The target is nucleoside-diphosphate kinase from Pancrustacea.

Target sequence: MSAEKPKVIFVLGGPGAGKGTQCANIVKAMIESSKNKFLIDGFPRSKDNMEGWERQMGSKVNLRCVFFFDCTDQICVDRCLKRGLAGSGRTDDNEESLRKRLLTYQRETMPIIMHYESLGLVRKIDAAKPEEEVFEEIKVIFKEFDAE

Starting minibinder sequence: SYKEQQKEFLDDFLELFREMLKKKGVENIDEILEEIRKFYEYQMEKAGGHAVLTPDEIMDLLEQ

Backbone model:
Amino acid sequence: MSAEKPKVIFVLGGPGAGKGTQCANIVKAMIESSKNKFLIDGFPRSKDNMEGWERQMGSKVNLRCVFFFDCTDQICVDRCLKRGLAGSGRTDDNEESLRKRLLTYQRETMPIIMHYESLGLVRKIDAAKPEEEVFEEIKVIFKEFDAE
Amino acid sequence: SYKEQQKEFLDDFLELFREMLKKKGVENIDEILEEIRKFYEYQMEKAGGHAVLTPDEIMDLLEQ
């Protein structure tokens, strides 16, 4: 049995950054590439998560990269409200909840992204672009992985 | 095998959730982890047998 470690890809970005849609696109790209890739969407979100990951998983896997879906808070809020507001105005509670999640993301998750960026692991994705352009960029990145 | 690596990976990853649930004082941790496992197994089957884990909703609940 080959002792090759599984390759892990983290996908990070604020709520509403399009991670869910692009994860489906990433899966399509993974099917076309070599096996042993694990995609983890929305983790780690904090220093505690990252430290737990290193203790539990750090020697068992090869962290290949971190996709960072970069999008302004306003775009993220607008996208989440549009998805939830399919034809009606919703309570301020939904927007208030989204903005609290964005504040937590900026406080707790952005430092994690910056840490991985300092290690050369981050691939920043401009999530404000149309879905198709984002997917084409992702496909190029996966072709680079397969060439290695 | 690839499927064996997926099972080992998922088991190890679920232990991270166990630790987080314990810190929050959650009861019925084993039952919750089993539901999370079923969710991830479904997600991996939906992705054509590739390992895709999407813990966003679970993480949102744990951050309450």
């Amino acid at each position: 049995m080959s002792a090759e470690k599984p390759k892990v890809i983290f996908v990070l970005g604020g709520p509403g950054a399009g991670k869910g849609t692009q994860c489906a696109n990433i899966v399509k790209a993974m099917i076309e590439s070599s096996k042993n890739k694990f995609l983890i969407d929305g983790f780690p979100r904090s220093k505690d998560n990252m430290e737990g990951w290193e203790r539990q998983m750090g020697s068992k896997v090869n962290l290949r990269c971190v996709f960072f879906f970069d999008c302004t808070d306003q775009i993220c809020v607008d996208r989440c409200l549009k998805r939830g507001l399919a034809g009606s105005g919703r309570t301020d509670d939904n927007e208030e909840s989204l903005r609290k999640r964005l504040l937590t993301y900026q406080r707790e998750t952005m430092p994690i992204i910056m840490h991985y960026e300092s290690l050369g692991l981050v691939r920043k994705i401009d999530a404000a672009k149309p879905e198709e352009e984002v997917f084409e960029e992702i496909k190029v990145i996966f072709k680079e992985f397969d060439a290695e | 095998s690839y499927k064996e690596q997926q099972k080992e990976f998922l088991d190890d990853f679920l232990e991270l959730f166990r630790e987080m649930l314990k810190k929050k004082g959650v009861e019925n941790i084993d039952e919750i982890l089993e539901e999370i496992r079923k969710f991830y197994e479904y997600q991996m089957e939906k992705a054509g047998g590739h390992a895709v884990l999407t813990p966003d909703e679970i993480m949102d609940l744990l951050e309450q």

All structures here are predicted, and every binding outcome is computed from their interfaces rather than measured.

What happens when the binder's first helix takes the mutations Q6E/F9L/E15L?

Prediction: The combination is neutral, so the starting sequence remains the working design. F9 lies against a hydrophobic patch formed by target V8, F38, I40, W53, M57 and V61. The smaller leucine keeps F38 and M57 and reaches P6, which seems to suffice here. Position 6 still rests on target F38, and position 15 still only grazes target Q56.

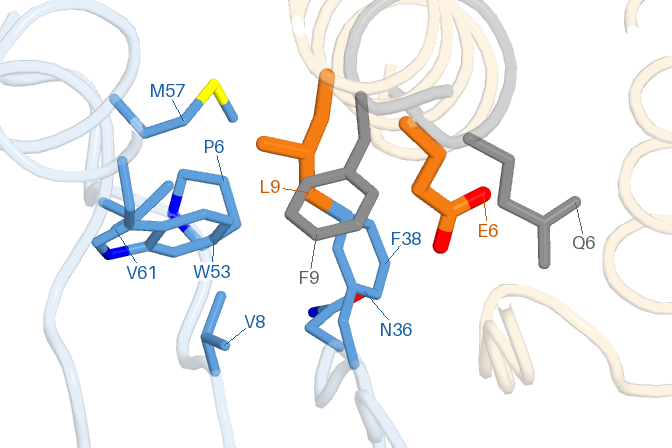
F9L and Q6E near target F38, W53 and M57, with old side chains gray, new ones orange and target residues blue. Dashes in these pictures mark polar contacts in a single prediction; some don't hold up in repeat predictions, and the text doesn't count them.

How does the binder fare with F9W/K23E/E63R?

Prediction: The modelled interaction gets much weaker, with no reliable placement on the target. Tryptophan may crowd the patch that holds F9. The other mutations reverse the charges in salt bridges from binder K23 to target D48 and binder E63 to target R45. Any of them could be responsible.

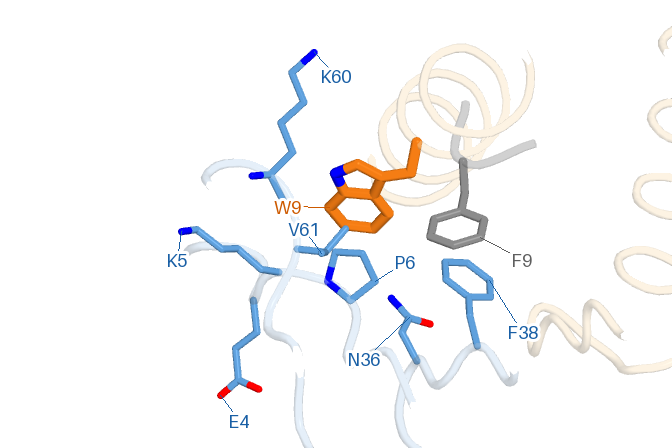
F9W beside target P6, F38, K60 and V61.

What about Q5H/F9D/V52M?

Prediction: This is a far poorer predicted binder, and its pose is uncertain. Q5 normally hydrogen-bonds to the backbone of target E4, while V52, on the binder's strand, touches target V27 and L39. Aspartate's charge in the hydrophobic patch is a likely problem, though this design does not isolate it.

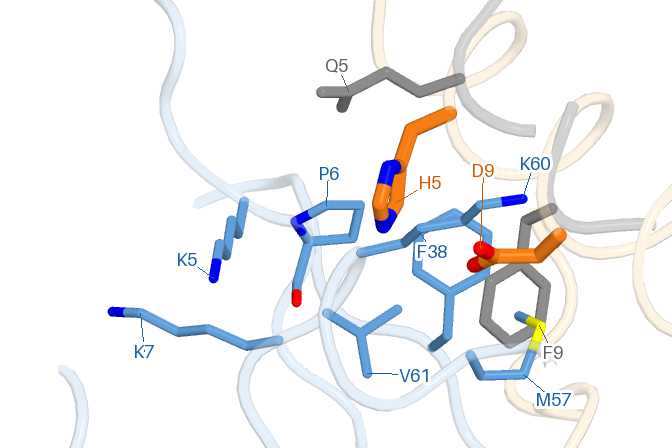
F9D and Q5H, laid onto the earlier pose, near target P6, F38 and M57.

What follows from placing tyrosines along the first helix, as F9Y/F13Y/K23Y?

Prediction: A large loss is predicted, again without a dependable pose. F13 sits beside F9 and contacts target I40, F43 and W53. Hydroxyls on these rings may be buried without partners, and tyrosine cannot replace K23's salt bridge to target D48.

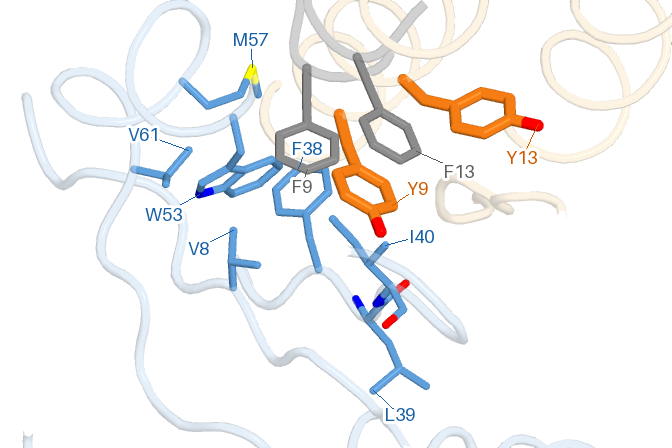
F9Y and F13Y, laid onto the earlier pose, among target F38, I40, W53 and M57.

What does L16K do on its own?

Prediction: It is strongly deleterious, and the binder finds no convincing position. L16 continues the first helix's hydrophobic face, lying against target F43, G52, W53 and Q56. Lysine probably brings a charge into a site that shields it from water.

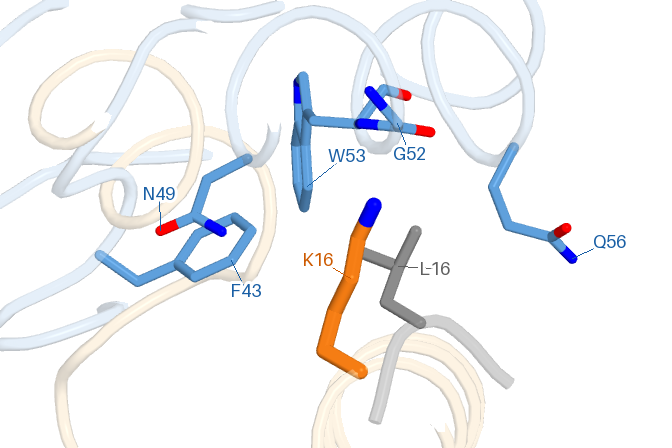
L16K, laid onto the earlier pose, beside target F43, G52, W53 and Q56.

What is the effect of E63D, in the binder's third helix?

Prediction: Expected binding is essentially unchanged, and the mutation is not kept. The shorter aspartate preserves the salt bridge with target R45, so either acid appears to serve.

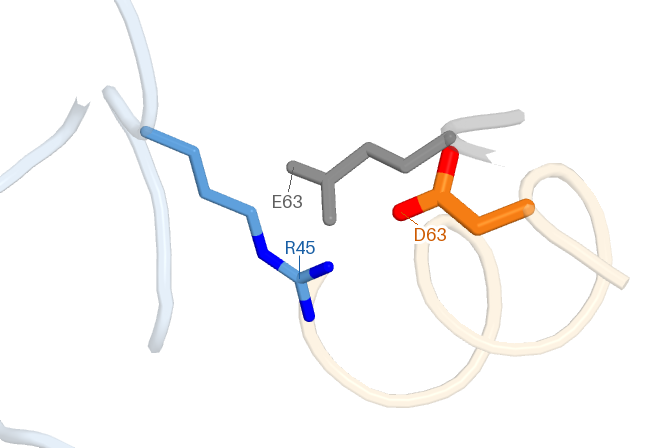
E63D next to target R45.

How does S1N/P55F compare with the working design?

Prediction: It is predicted to be neutral and is set aside. Position 1 stays clear of the target. P55, in the loop after the binder's strand, touches target I40 and D41. Phenylalanine makes a backbone hydrogen bond with D41 and leans on target G42, F43 and R45. However, binder D56, D60 and E63 lose polar links to R45, perhaps cancelling the benefit.

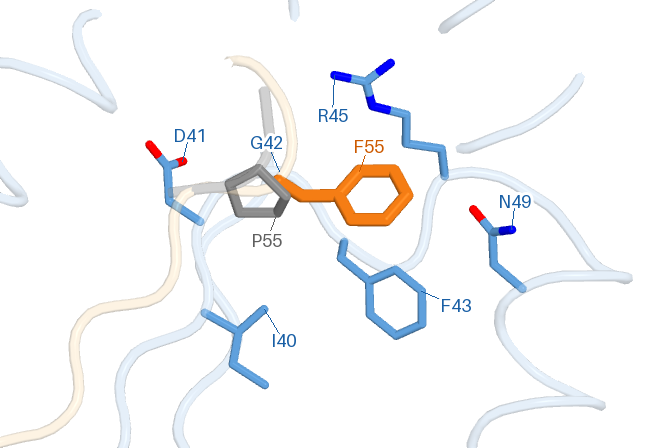
P55F near target D41, G42, F43 and R45.

What comes of E15Q/F17Q/A47Y?

Prediction: The modelled interaction gets stronger, and this becomes the working design. Q15 settles against target Q56, which glutamate only brushed. Position 17 has no lasting target contact in either form. On the second helix, tyrosine offers target V27 a larger surface than alanine does. Nearby, the backbone bond to target L39 shifts from binder A51 to V52. The gain cannot be assigned to any one mutation.

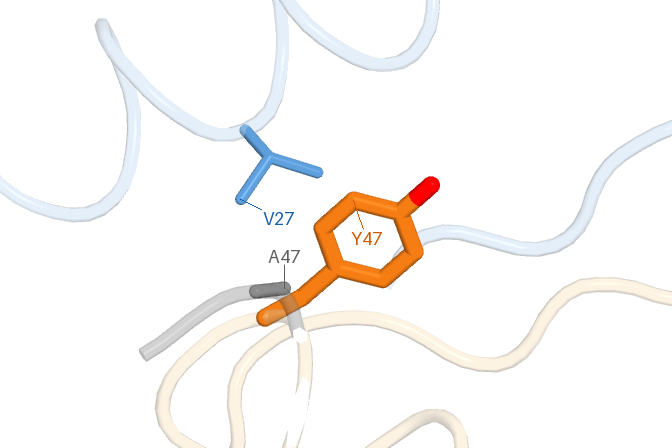
A47Y against target V27.

What happens with F13I?

Prediction: The result is expected to be a weaker binder and is dropped. Phenylalanine spans target F43 and W53, whereas isoleucine reaches only W53. Binder F9 also loses W53, and binder K23 comes near the like charge of target R55. The broad ring probably helps seat the whole helix.

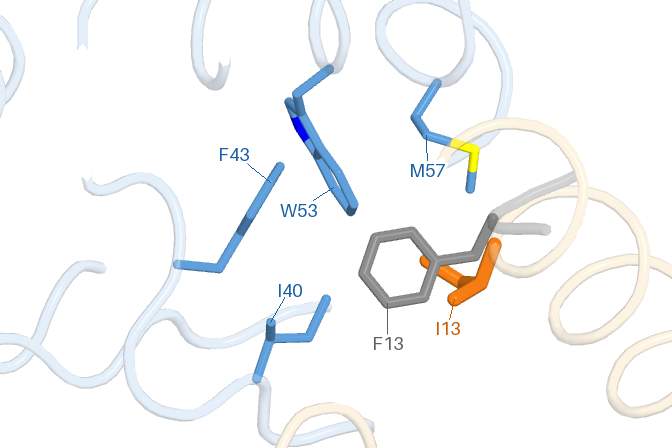
F13I among target I40, F43, W53 and M57.

How does F9R alone affect the design?

Prediction: A large predicted loss follows, and no trustworthy pose emerges. The ring's partners, target F38, I40, W53, M57 and V61, are all nonpolar and offer little to compensate a buried arginine.

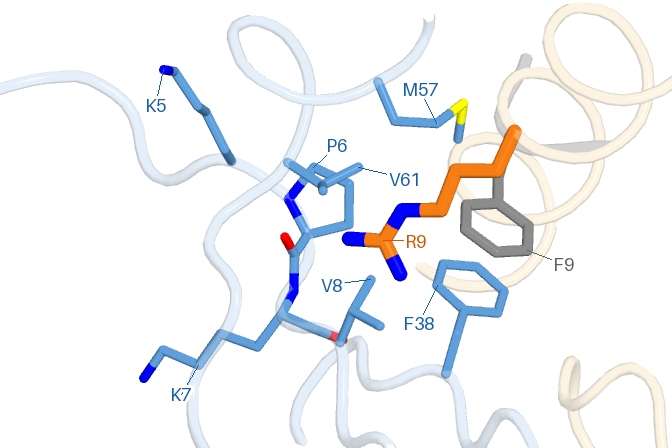
F9R, laid onto the earlier pose, near target V8, F38, M57 and V61.

What does P55T change?

Prediction: It makes a far better predicted binder and is carried forward. In the working design, proline has no steady hold on the target. Threonine bonds backbone to backbone with target D41, adds side-chain hydrogen bonds to the backbone of D41 and G42, and touches target F43. Unlike proline, it has an amide hydrogen to donate. Phenylalanine makes the backbone bond too without a gain, so threonine's hydroxyl and compact size probably matter.

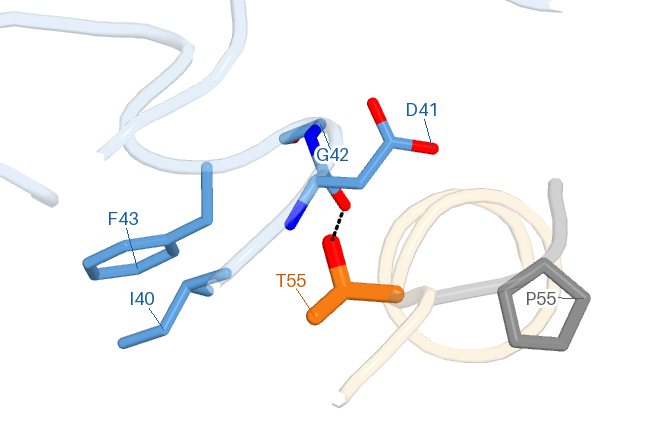
P55T beside target D41, G42 and F43, with the old binder laid onto the new pose.

What does the working design make of F9E?

Prediction: The mutation is severely deleterious in the model, leaving the binder's placement unresolved. Glutamate replaces the ring that meets target F38, W53 and M57. Together with F9R, this suggests that the patch resists charge of either sign.

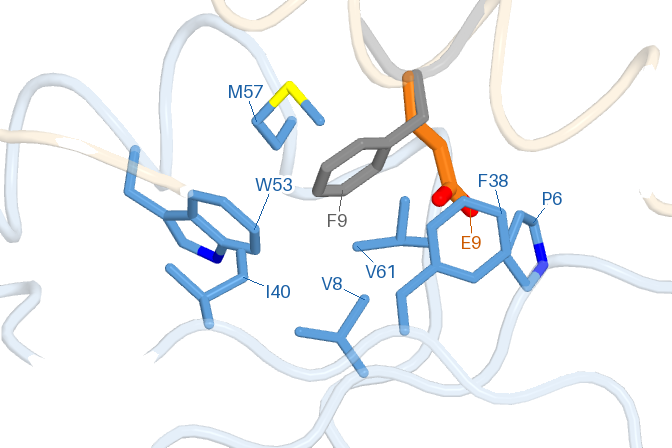
F9E, laid onto the earlier pose, among target F38, I40, W53 and M57.

What results from T54S/M59L/E63D, in the strand and third helix?

Prediction: The modelled interaction gets weaker, so the working design stands. Position 54 still skims target D41, L59 keeps methionine's contacts with target F43 and R45, and D63 keeps its salt bridge. Elsewhere, binder T55 loses its hydrogen bond to target G42 and binder Q5 leaves target P6. These indirect changes may contribute, but no single cause is clear.

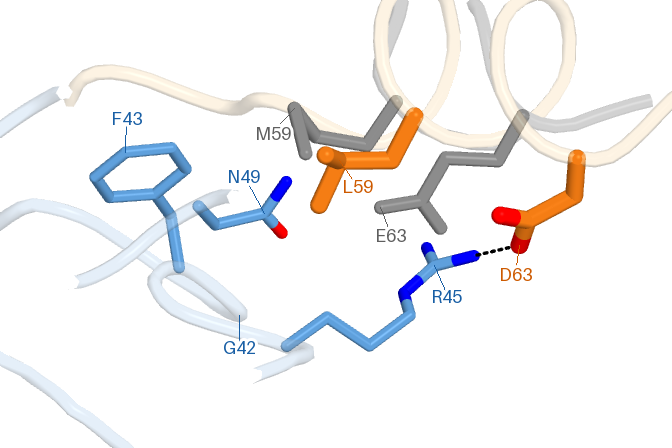
M59L and E63D near target F43 and R45.

How does Y2S/H50N fare?

Prediction: The pair is predicted to be beneficial and joins the working design. Serine gives up tyrosine's contacts with target N36 and F38 and its hydrogen bond to the backbone of target K37. In the loop before the binder's strand, H50 merely rests on target I31, whereas asparagine hydrogen-bonds to the backbone of target M30, S34, N36 and K37. Its small amide, both donor and acceptor, plausibly suits this loop, although the mutations are not tested separately.

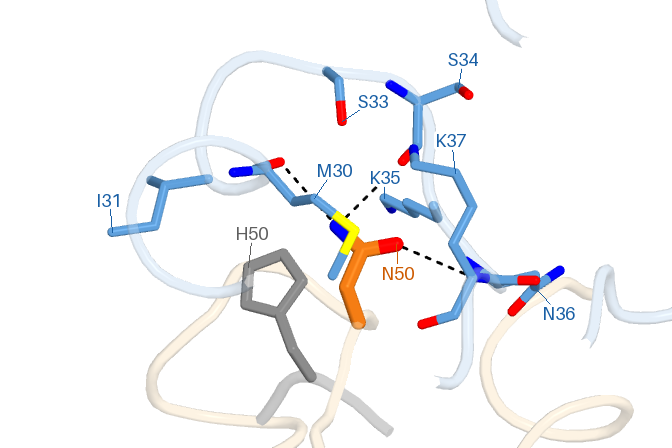
H50N beside target M30, S34, N36 and K37.

What about Q5I, early in the first helix?

Prediction: This is a predicted gain, and I5 is kept. Glutamine touches target A3 and hydrogen-bonds to the backbone of target E4. Isoleucine instead nestles against target P6 and N36. Nonpolar packing beside the F9 patch seems worth more than a hydrogen bond to the target's probably mobile end.

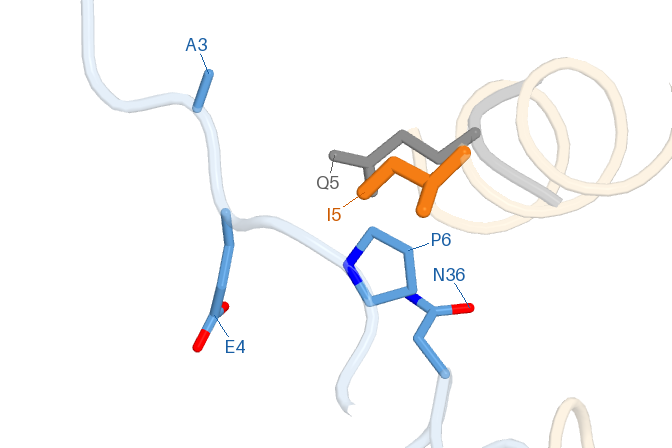
Q5I among target A3, E4, P6 and N36.

What happens when Q6T/E34A/M59L changes all three helices?

Prediction: The design is expected to be a much weaker binder. T6 retains the hydrogen bond to target N36 and adds target F38, while L59 adds target F43 to its contact with R45. Position 34 makes no steady target contact. Meanwhile, binder F13 loses target M57 and binder T55 loses its backbone bond with target D41. These slips may count, but hardly explain so large a drop.

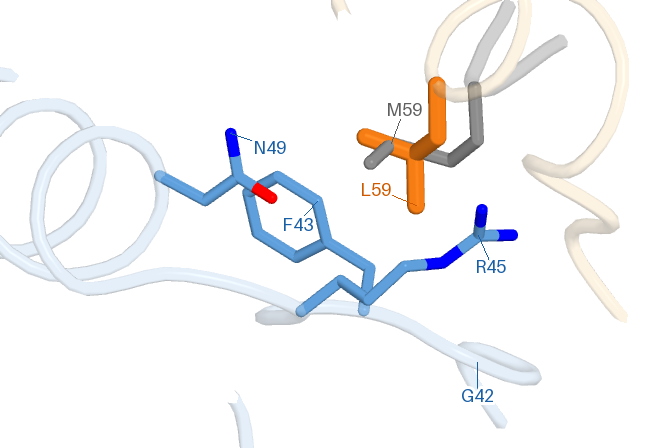
M59L near target G42, F43 and R45.

What is the effect of F9I?

Prediction: It is predicted to be strongly deleterious. Isoleucine holds target F38 and V61 and touches K60, but loses P6, V8, W53 and M57. Leucine is tolerated in an earlier combination, so hydrophobicity alone seems insufficient. Branching next to the backbone may shorten isoleucine's reach and fit the helix less well.

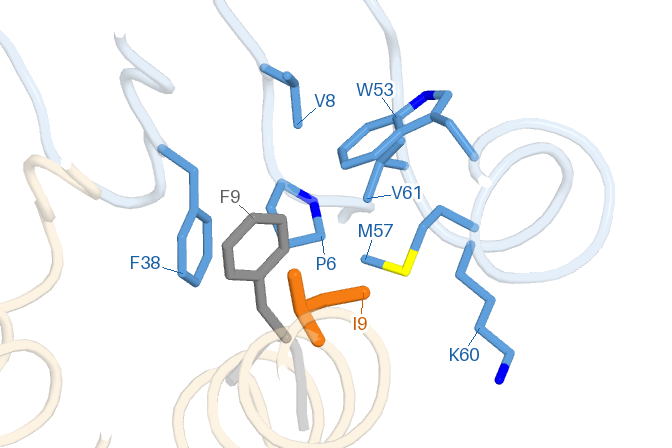
F9I among target V8, F38, W53, M57 and V61.

How does Q6T/M59L do with E34 left in place?

Prediction: It is a poorer predicted binder than the working design. T6 again adds target F38 and L59 adds target F43, but the F13 contact with target M57 and the T55 backbone bond are again lost, as is binder I5's contact with target N36. The drop is milder than with E34A included, so E34 may support the binder's own structure; target contacts do not explain its role.

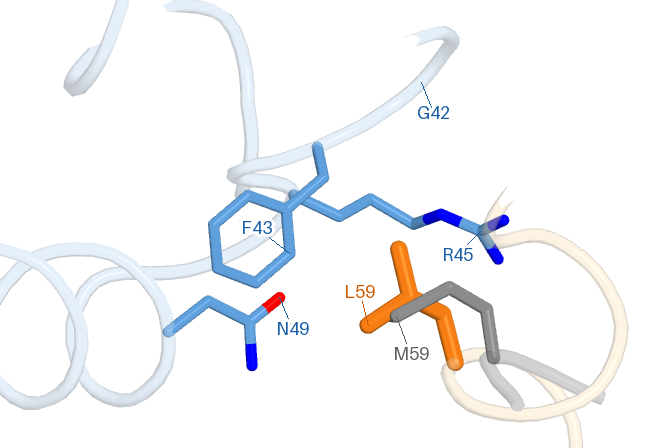
M59L beside target F43, R45 and N49.

What does Q43E/M59L do?

Prediction: The modelled interaction is about the same, and neither mutation is adopted. Position 43, on the binder's second helix, stays off the target. L59 again reaches target F43, and binder D60 gains a salt bridge with target R45. Leucine therefore looks tolerable, which points to Q6T as the likelier source of the previous loss.

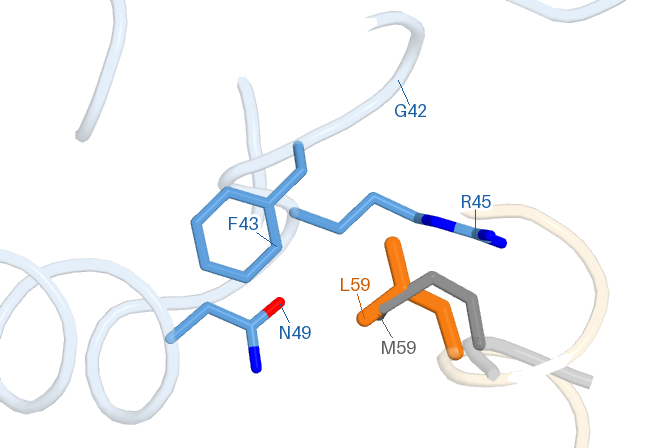
M59L with target G42, F43, R45 and N49.

The best design overall carries Y2S/Q5I/E15Q/F17Q/A47Y/H50N/P55T. It is a far better predicted binder than the start, with a confidently modelled interface.

Final sequence: SSKEIQKEFLDDFLQLQREMLKKKGVENIDEILEEIRKFYEYQMEKYGGNAVLTTDEIMDLLEQ

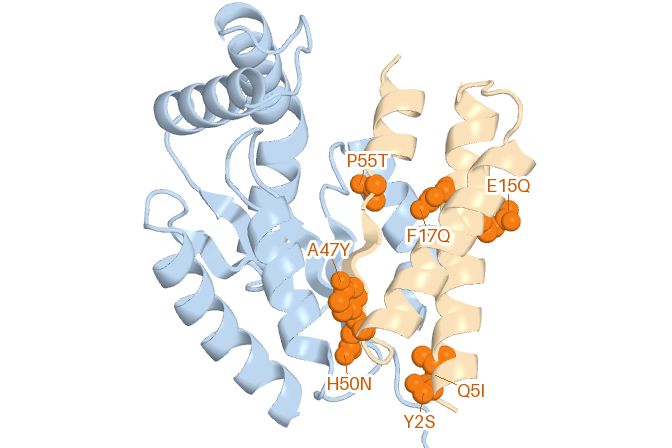
The whole final complex, with the target pale blue, the binder pale orange and side chains that differ from the start as orange spheres.

The predictions favor a hydrophobic face on the binder's first helix, with F9, F13 and L16 covering the target surface around F38, I40, W53 and M57, and I5 extending it to target P6. Phenylalanine is the safest choice at 9 and 13, although leucine passes at 9 in one combination. Charge at 9, lysine at 16 and isoleucine at 9 or 13 are best avoided. Larger or hydroxyl-bearing rings are doubtful at 9 and 13, but appear only alongside other mutations.

They also favor a binder strand, A51 to L53, paired with the target backbone from K37 to D41 and flanked by small polar side chains that bond to that chain's backbone. Threonine at 55 has the clearest support. Asparagine at 50, like tyrosine at 47 and glutamine at 15, arrives as part of a beneficial combination.

At the edges, the favored design keeps Q6 bonded to target N36, binder D12 and E19 opposite target K60 and R55, and acids at 56 and 63 facing target R45. Extra contacts at positions 6 and 59 bring no predicted gain, so the priority is to preserve the hydrophobic face and the hydrogen bonds around the strand.